User: The target is an HU family DNA-binding protein from an unclassified Flavobacterium.

Target sequence: MAIEFKMVPKQNNIVSPPETKYYPCAVSKGEVDLEYIAEVISSRSTVTVPDCYAVLLGMSQVIGEELSKGNIVKIDRLGTFAITLKGQGTEEPELLSKSSILGAKMLFKPARNFKKVLGNLKFKRLR

Starting minibinder: SNYEDEKEAARLLSMILNYGVELLESIMELDKKRIIELTDILMPVAERYFELNGNPEMGQYMKYRLQRIHDKVQ

Structure prediction before any mutation:
């Protein structure tokens, strides 16, 4: 069980002469979805996959609704969700308006308990 | 929209998210007593939260699914 990676070249053009160095880049094995997570939870109990999925879905809905209200959502063992704005500047504050908002992005900050996961990773180079 | 509704919504939100995580953990650990306790707490909480947020159908769906979890571990 390991994070797979490959070495990729990057050229540093800031120095003279330019340098090429190789950096490790993670290669994902795939992705899992809520149904897979529900199957894992259900597999150890009499609770069915649809019922486990419903709990996960309900939590996802609550997170989305609260973010849409402008709230920060903190879940103690998971992390913190927030919306940030992407905008364009104006020269004077009275010129700032709703049209200055170009978009929004979701920010996720993992909870502290995930620091152990990062400290215990194993790595495997792909050929 | 009033202060009392906002205070209730904040309490319900906190209960759904934190007890929801604990419920999933209790299912993984096969802690039947805790599963029963958490589903009993969460059924009215989910129903009320989604009603306040204009999605009573999701609230009824959640209540139904939580009731199934409650019954299956007894």
């Amino acid at each position: 069980m390991a994070i797979e990676f490959k070495m990729v070249p990057k050229q540093n053009n800031i120095v003279s002469p330019p340098e090429t160095k190789y950096y490790p880049c993670a290669v994902s094995k795939g992705e899992v979805d809520l149904e897979y997570i529900a199957e894992v939870i259900s597999s150890r109990s009499t609770v069915t996959v649809p019922d486990c999925y419903a709990v996960l879905l309900g939590m996802s809905q609550v997170i989305g609704e609260e973010l849409s209200k402008g709230n920060i959502v903190k879940i103690d063992r998971l992390g913190t969700f927030a919306i940030t704005l992407k905008g364009q500047g104006t020269e004077e504050p009275e010129l700032l308006s709703k049209s200055s908002i170009l978009g929004a992005k979701m920010l996720f900050k993992p909870a502290r308990n995930f620091k152990k996961v990062l400290g215990n990773l194993k790595f495997k180079r792909l050929r | 929209s009033n202060y009392e509704d906002e205070k209730e919504a904040a309490r319900l939100l906190s209960m759904i998210l934190n007890y929801g995580v604990e419920l999933l953990e209790s299912i993984m650990e096969l802690d039947k007593k805790r599963i029963i306790e958490l589903t009993d707490i969460l059924m009215p909480v989910a129903e009320r939260y989604f009603e306040l947020n204009g999605n009573p159908e999701m609230g009824q769906y959640m209540k139904y699914r939580l009731q199934r979890i409650h019954d299956k571990v007894q």

Expert: The structures and binding effects described here, however plausible, are predictions rather than measurements.

User: What's the predicted binding outcome of the binder mutation p.Leu23Lys?

Expert: A large reduction. Binder Leu23, in helix 1, rests against target Val55, and with lysine the binder has no reliable placement. Putting a charge against a hydrophobic surface is probably costly. The starting design remains the template.

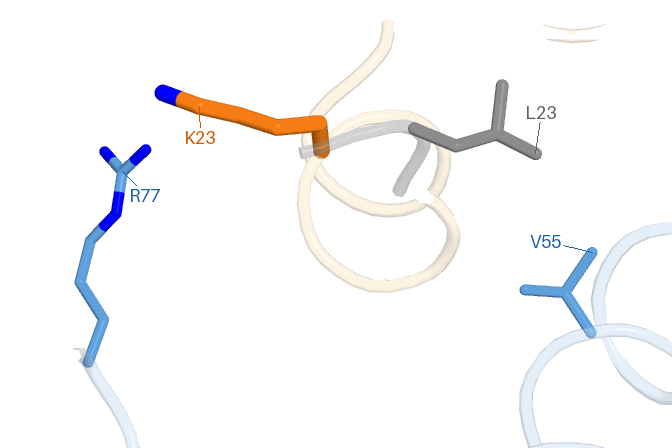
p.Leu23Lys overlaid on the template's pose, with the old side chain gray, the new one orange, and target Val55 and Arg77 blue. In every panel, a dashed line is a polar contact in that particular model; the text goes by what most predictions agree on, which may be fewer bonds.

User: Is p.Leu24Tyr/p.Asn53Ser a predicted improvement or a regression?

Expert: A large regression. In the template, Leu24 nestles among target Ile41, Val55 and Leu56, while Asn53 in helix 2 hydrogen-bonds to target Lys69. The variant's pose is uncertain. Tyrosine may crowd the hydrophobic patch, but either mutation could be responsible.

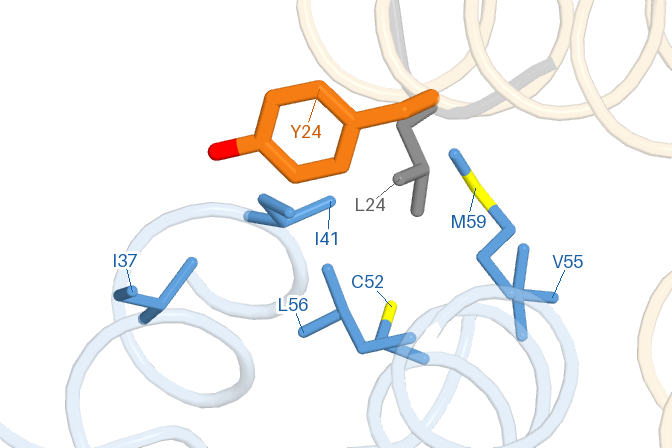
p.Leu24Tyr overlaid on the template's pose, beside target Ile41, Val55 and Leu56.

User: Does p.Arg65His reduce the binder's computed affinity?

Expert: No, it raises it greatly, and this variant becomes the template. Arg65, in binder helix 3, touches target Ala54 and forms a salt bridge with Asp51. Histidine keeps both neighbours, hydrogen-bonds to Asp51 and adds target Pro50. The compact ring may seat the binder better, since its Leu17, Phe50 and Arg68 gain target Ile63, Gly58 and Thr48 respectively, although its Met62 leaves Ala54.

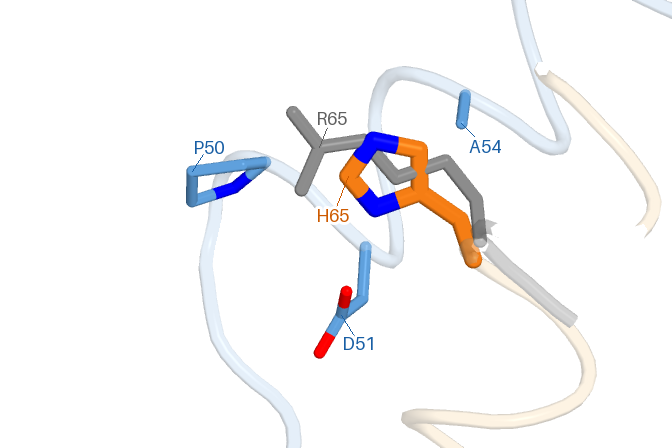
p.Arg65His with target Pro50, Asp51 and Ala54.

User: Indicate whether p.Met58Asn raises, lowers or preserves modelled binding.

Expert: It lowers it. Binder Met58, in helix 3, lies against target Leu57 and Gln61, whereas asparagine reaches only Gln61. The shorter, polar side chain seems a poor cover for the leucine.

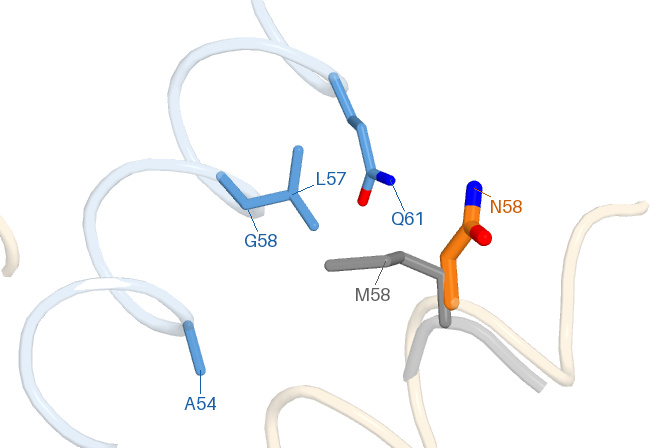
p.Met58Asn near target Leu57 and Gln61.

User: Should I expect p.Met28Thr/p.Leu30Glu to leave binding intact, or change it?

Expert: Expect a change, much for the worse. The template's Met28 meets target Ile41, and its loop residue Leu30 meets target Ser45. No dependable pose emerges for the variant. Lost hydrophobic surface may be the cause, but this step cannot apportion the blame.

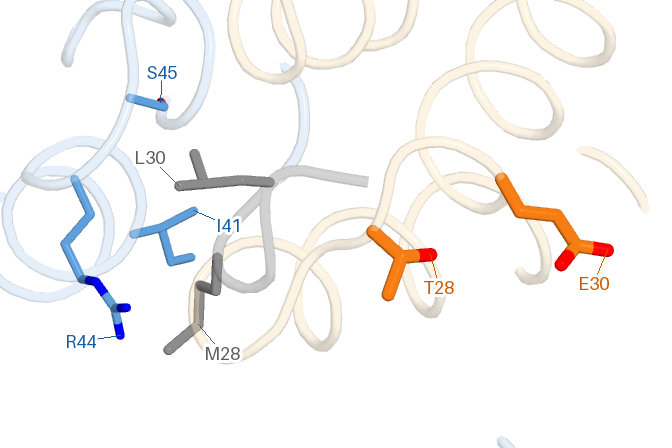
p.Met28Thr/p.Leu30Glu overlaid on the template's pose, near target Ile41, Arg44 and Ser45.

User: What's the computed outcome of p.Phe50Asn?

Expert: A reduction in binding. From binder helix 2, Phe50 covers target Gly58, Gln61 and Val62, while asparagine makes no lasting contact. A broad ring probably suits the space that glycine leaves on the target helix.

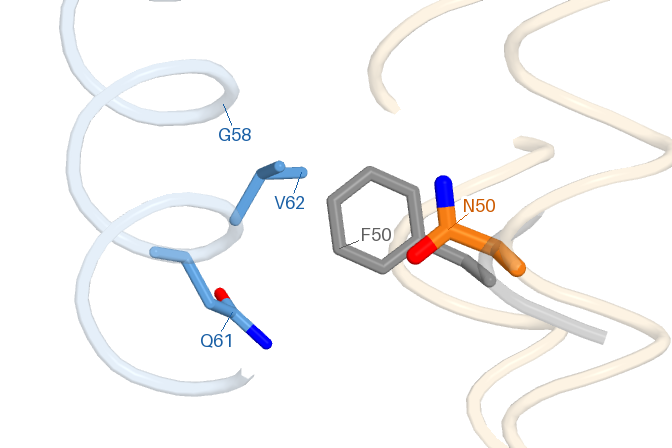
p.Phe50Asn with target Gly58, Gln61 and Val62.

User: In predicted binding, does p.Leu13Gly/p.Met28Tyr improve on the template or regress?

Expert: It improves, and both mutations carry forward. In binder helix 1, Gly13 gives up leucine's contact with target Glu66 and only grazes Val62. Tyr28 keeps methionine's partner, target Ile41, and adds Val40 and Arg44, with a backbone hydrogen bond to the latter. The ring's wider coverage is a plausible explanation, though neither mutation is tested alone.

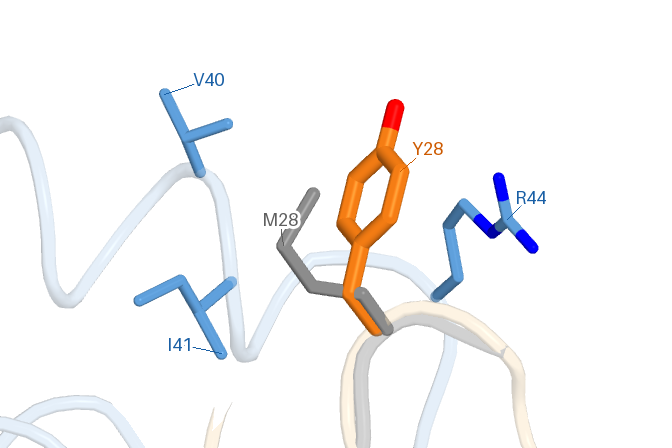
p.Met28Tyr with target Val40, Ile41 and Arg44.

User: Does p.Gly13Ser/p.Glu25Asp reduce predicted affinity?

Expert: No, it stays about level, so the template is unchanged. Binder Ser13 picks up target Glu66, and Asp25 retains glutamate's salt bridge to target Arg77. Either acid apparently has enough reach.

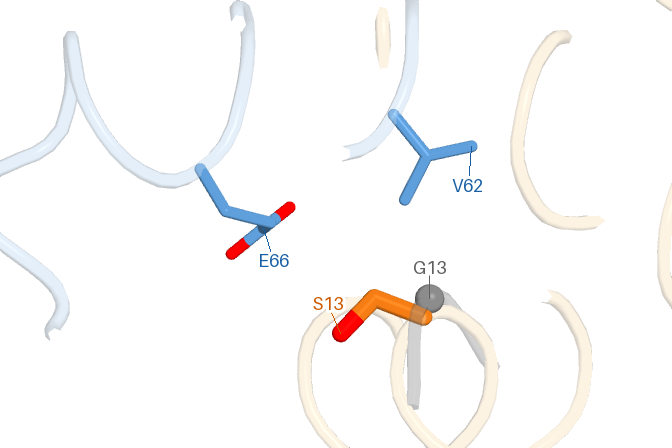
p.Gly13Ser with target Val62 and Glu66.

User: Does p.Leu66Tyr raise, lower or preserve computed binding?

Expert: It preserves it, and the template keeps leucine. Leu66, in binder helix 3, only skims target Val55. Tyrosine makes fuller contact, but losses elsewhere, including binder Phe50 against target Gln61, may offset that.

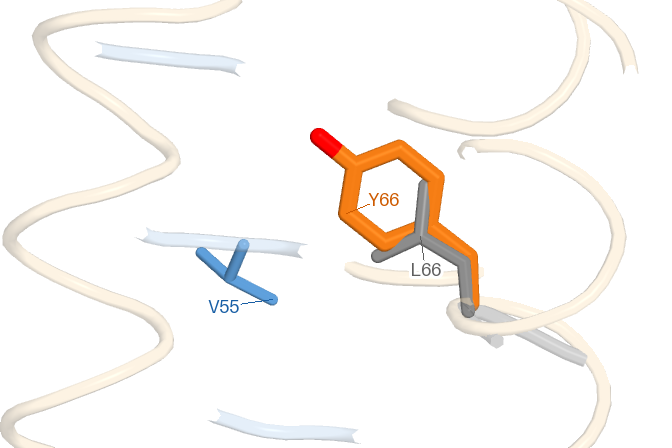
p.Leu66Tyr with target Val55.

User: Should I expect p.Leu30Ala/p.Asn53Thr to change binding?

Expert: No, it is predicted to stay intact, and the template stands. Binder Ala30 loses leucine's contact with target Ser45 and scarcely reaches Arg44. Thr53 still touches target Glu65 but drops the hydrogen bond to Lys69. Those lost contacts look dispensable here.

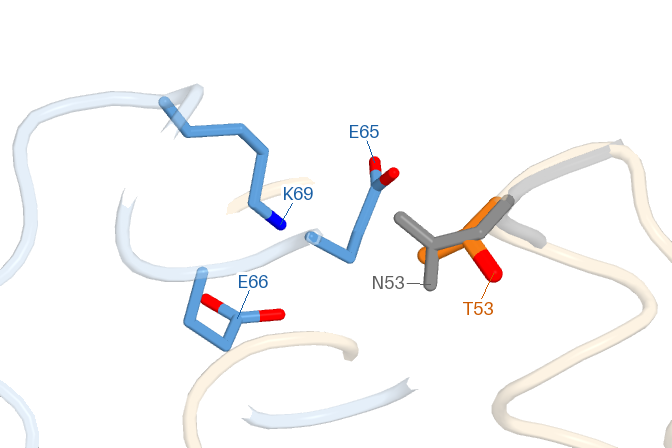
p.Asn53Thr with target Glu65, Glu66 and Lys69.

User: What's the modelled binding outcome of p.Leu17Ile?

Expert: No meaningful shift, so Leu17 stays. In binder helix 1, it contacts target Met59, Val62, Ile63 and Ile75. Isoleucine keeps all but Met59, which binder Ile16 picks up. This hydrophobic patch seems to accept either shape.

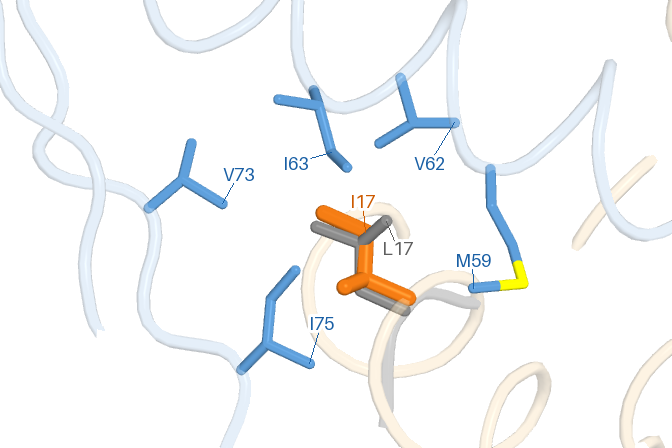
p.Leu17Ile among target Met59, Val62, Ile63 and Ile75.

User: Is p.Glu29Trp/p.Leu30Tyr an improvement or a regression?

Expert: Neither; predicted binding is on par, and the template holds. Binder Glu29 has no stable partner, and tryptophan merely brushes target Arg44. Tyr30 keeps target Ser45 and trades Arg44 for a hydrogen bond to Thr46, while binder Tyr28 loses its backbone hydrogen bond. The gains and losses may cancel.

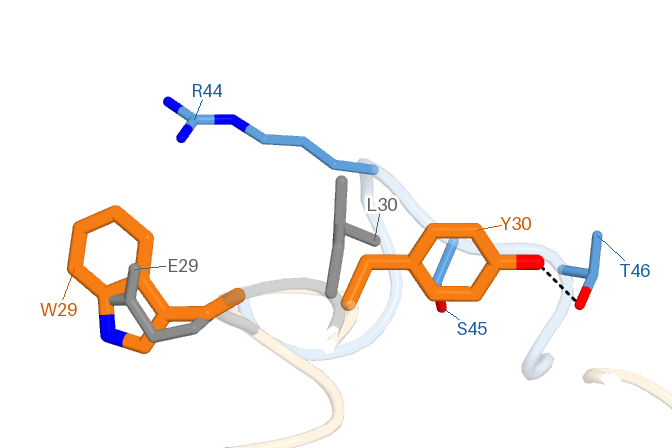
p.Glu29Trp/p.Leu30Tyr with target Arg44, Ser45 and Thr46.

User: Does p.Glu29Asp reduce the expected affinity?

Expert: No, it leaves it about as is, and is not adopted. Neither acid engages the target consistently from this end of binder helix 1, which probably explains the indifference.

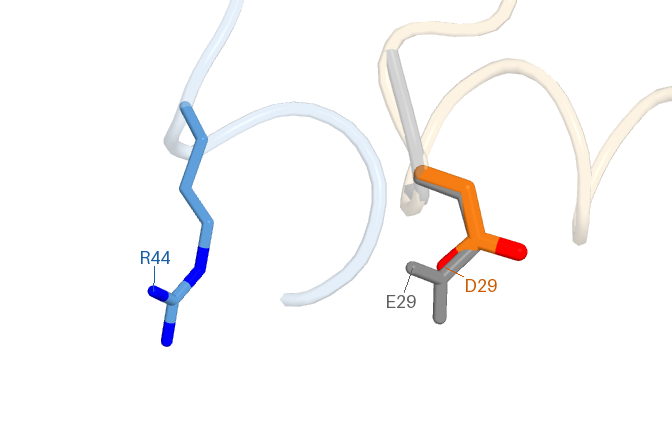
p.Glu29Asp near target Arg44.

User: Indicate whether p.Leu30Glu/p.Arg34Lys raises, lowers or preserves predicted binding.

Expert: It preserves it, with no change of template. Binder Glu30 keeps target Arg44 but loses Ser45, and position 34 in helix 2 has no regular partner with either side chain. Tolerance of Glu30 points to Thr28 as the likelier problem in the earlier step that pairs them, although the templates differ.

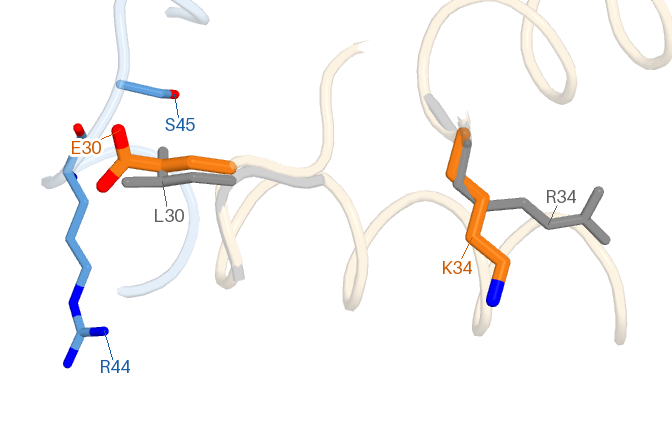
p.Leu30Glu/p.Arg34Lys with target Arg44 and Ser45.

User: Should I expect p.Arg68His to leave binding intact, or change it?

Expert: Expect it to stay intact; the template retains arginine. Arg68, in binder helix 3, forms a salt bridge with target Asp51 and a hydrogen bond with Thr48. Histidine gives up both but hydrogen-bonds to Asp51, which appears sufficient.

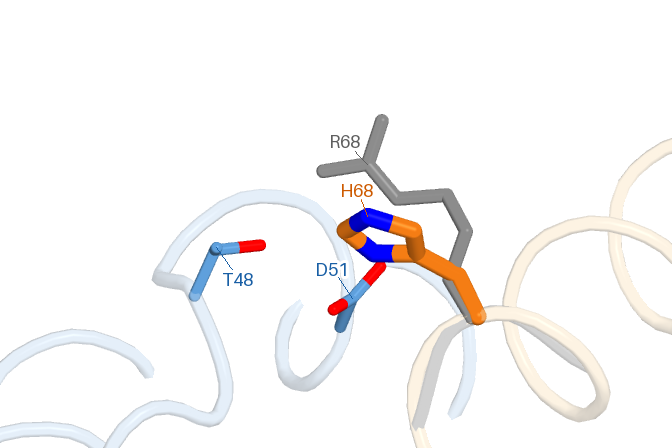
p.Arg68His with target Thr48 and Asp51.

User: What's the predicted outcome of p.Gly20Ser/p.Tyr61Phe?

Expert: No meaningful shift in binding, so neither carries forward. Binder Gly20 hardly reaches target Val55 and Met59, while serine settles against Met59. Phe61 sits on target Ala54 as tyrosine does, suggesting that the ring's hydroxyl contributes little.

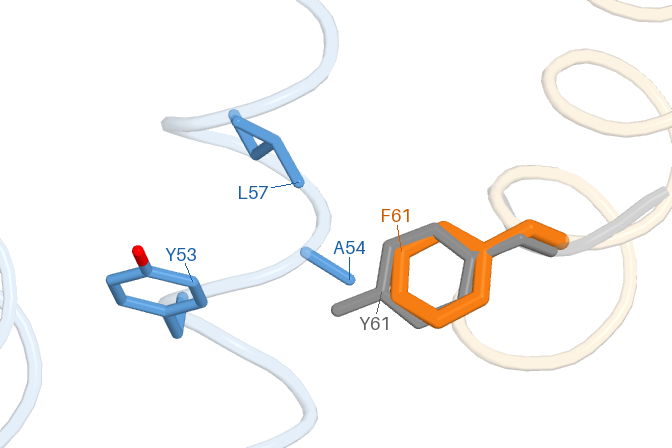
p.Tyr61Phe with target Tyr53, Ala54 and Leu57.

User: Is p.Tyr49Asn/p.Lys72Phe an improvement or a regression in modelled binding?

Expert: Neither; it roughly matches the template, which stays. Binder Asn49 loses tyrosine's hydrogen bond to target Glu66 and most of its contact with Val62. Phe72 loses lysine's salt bridge to target Asp51, keeps the backbone hydrogen bond to Thr46 and adds Thr48. The contacts don't clearly explain why the losses cost so little.

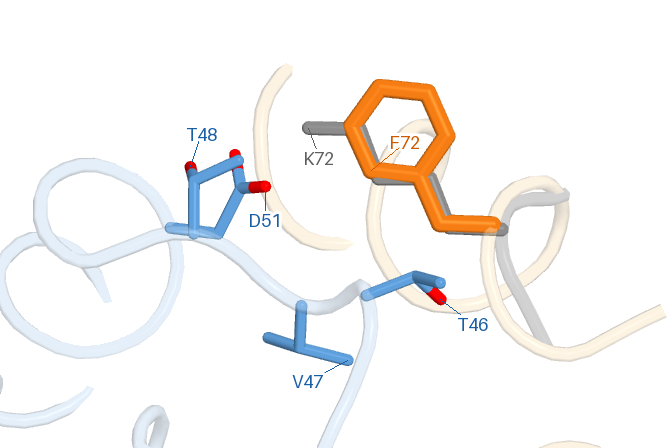
p.Lys72Phe with target Thr46, Thr48 and Asp51.

User: Which design ranks best overall?

Expert: The one carrying p.Leu13Gly/p.Met28Tyr/p.Arg65His. It has a confidently modelled interface and is predicted to bind far better than the start.

Its sequence: SNYEDEKEAARLGSMILNYGVELLESIYELDKKRIIELTDILMPVAERYFELNGNPEMGQYMKYHLQRIHDKVQ

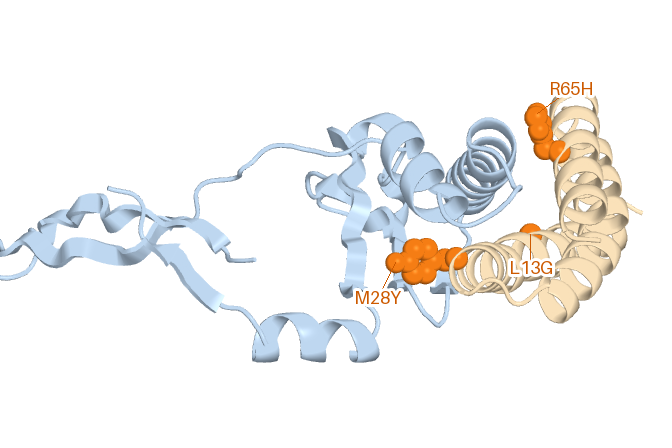
The final complex, with the target pale blue, the binder pale orange and the side chains that differ from the start as orange spheres.

User: What does this target want from a binder?

Expert: The predictions favor hydrophobic cover for the target's helices. On the binder, that means leucine or isoleucine at 17, leucines at 23 and 24, phenylalanine at 50 over target Gly58, and methionine at 58 against target Leu57. Tyrosine at 28, beside target Ile41 and Arg44, is favored together with a small residue at 13.

Among polar contacts, they favor histidine over arginine at binder position 65, facing target Pro50 and Asp51. Arginine or histidine serves at 68, and either acid at 25 pairs with target Arg77. Binder positions 29 and 30 accept varied side chains.

The predictions argue against lysine at 23, asparagine at 50 or 58, and the pairs p.Leu24Tyr/p.Asn53Ser and p.Met28Thr/p.Leu30Glu. Each puts a more polar side chain where a hydrophobic one meets the target.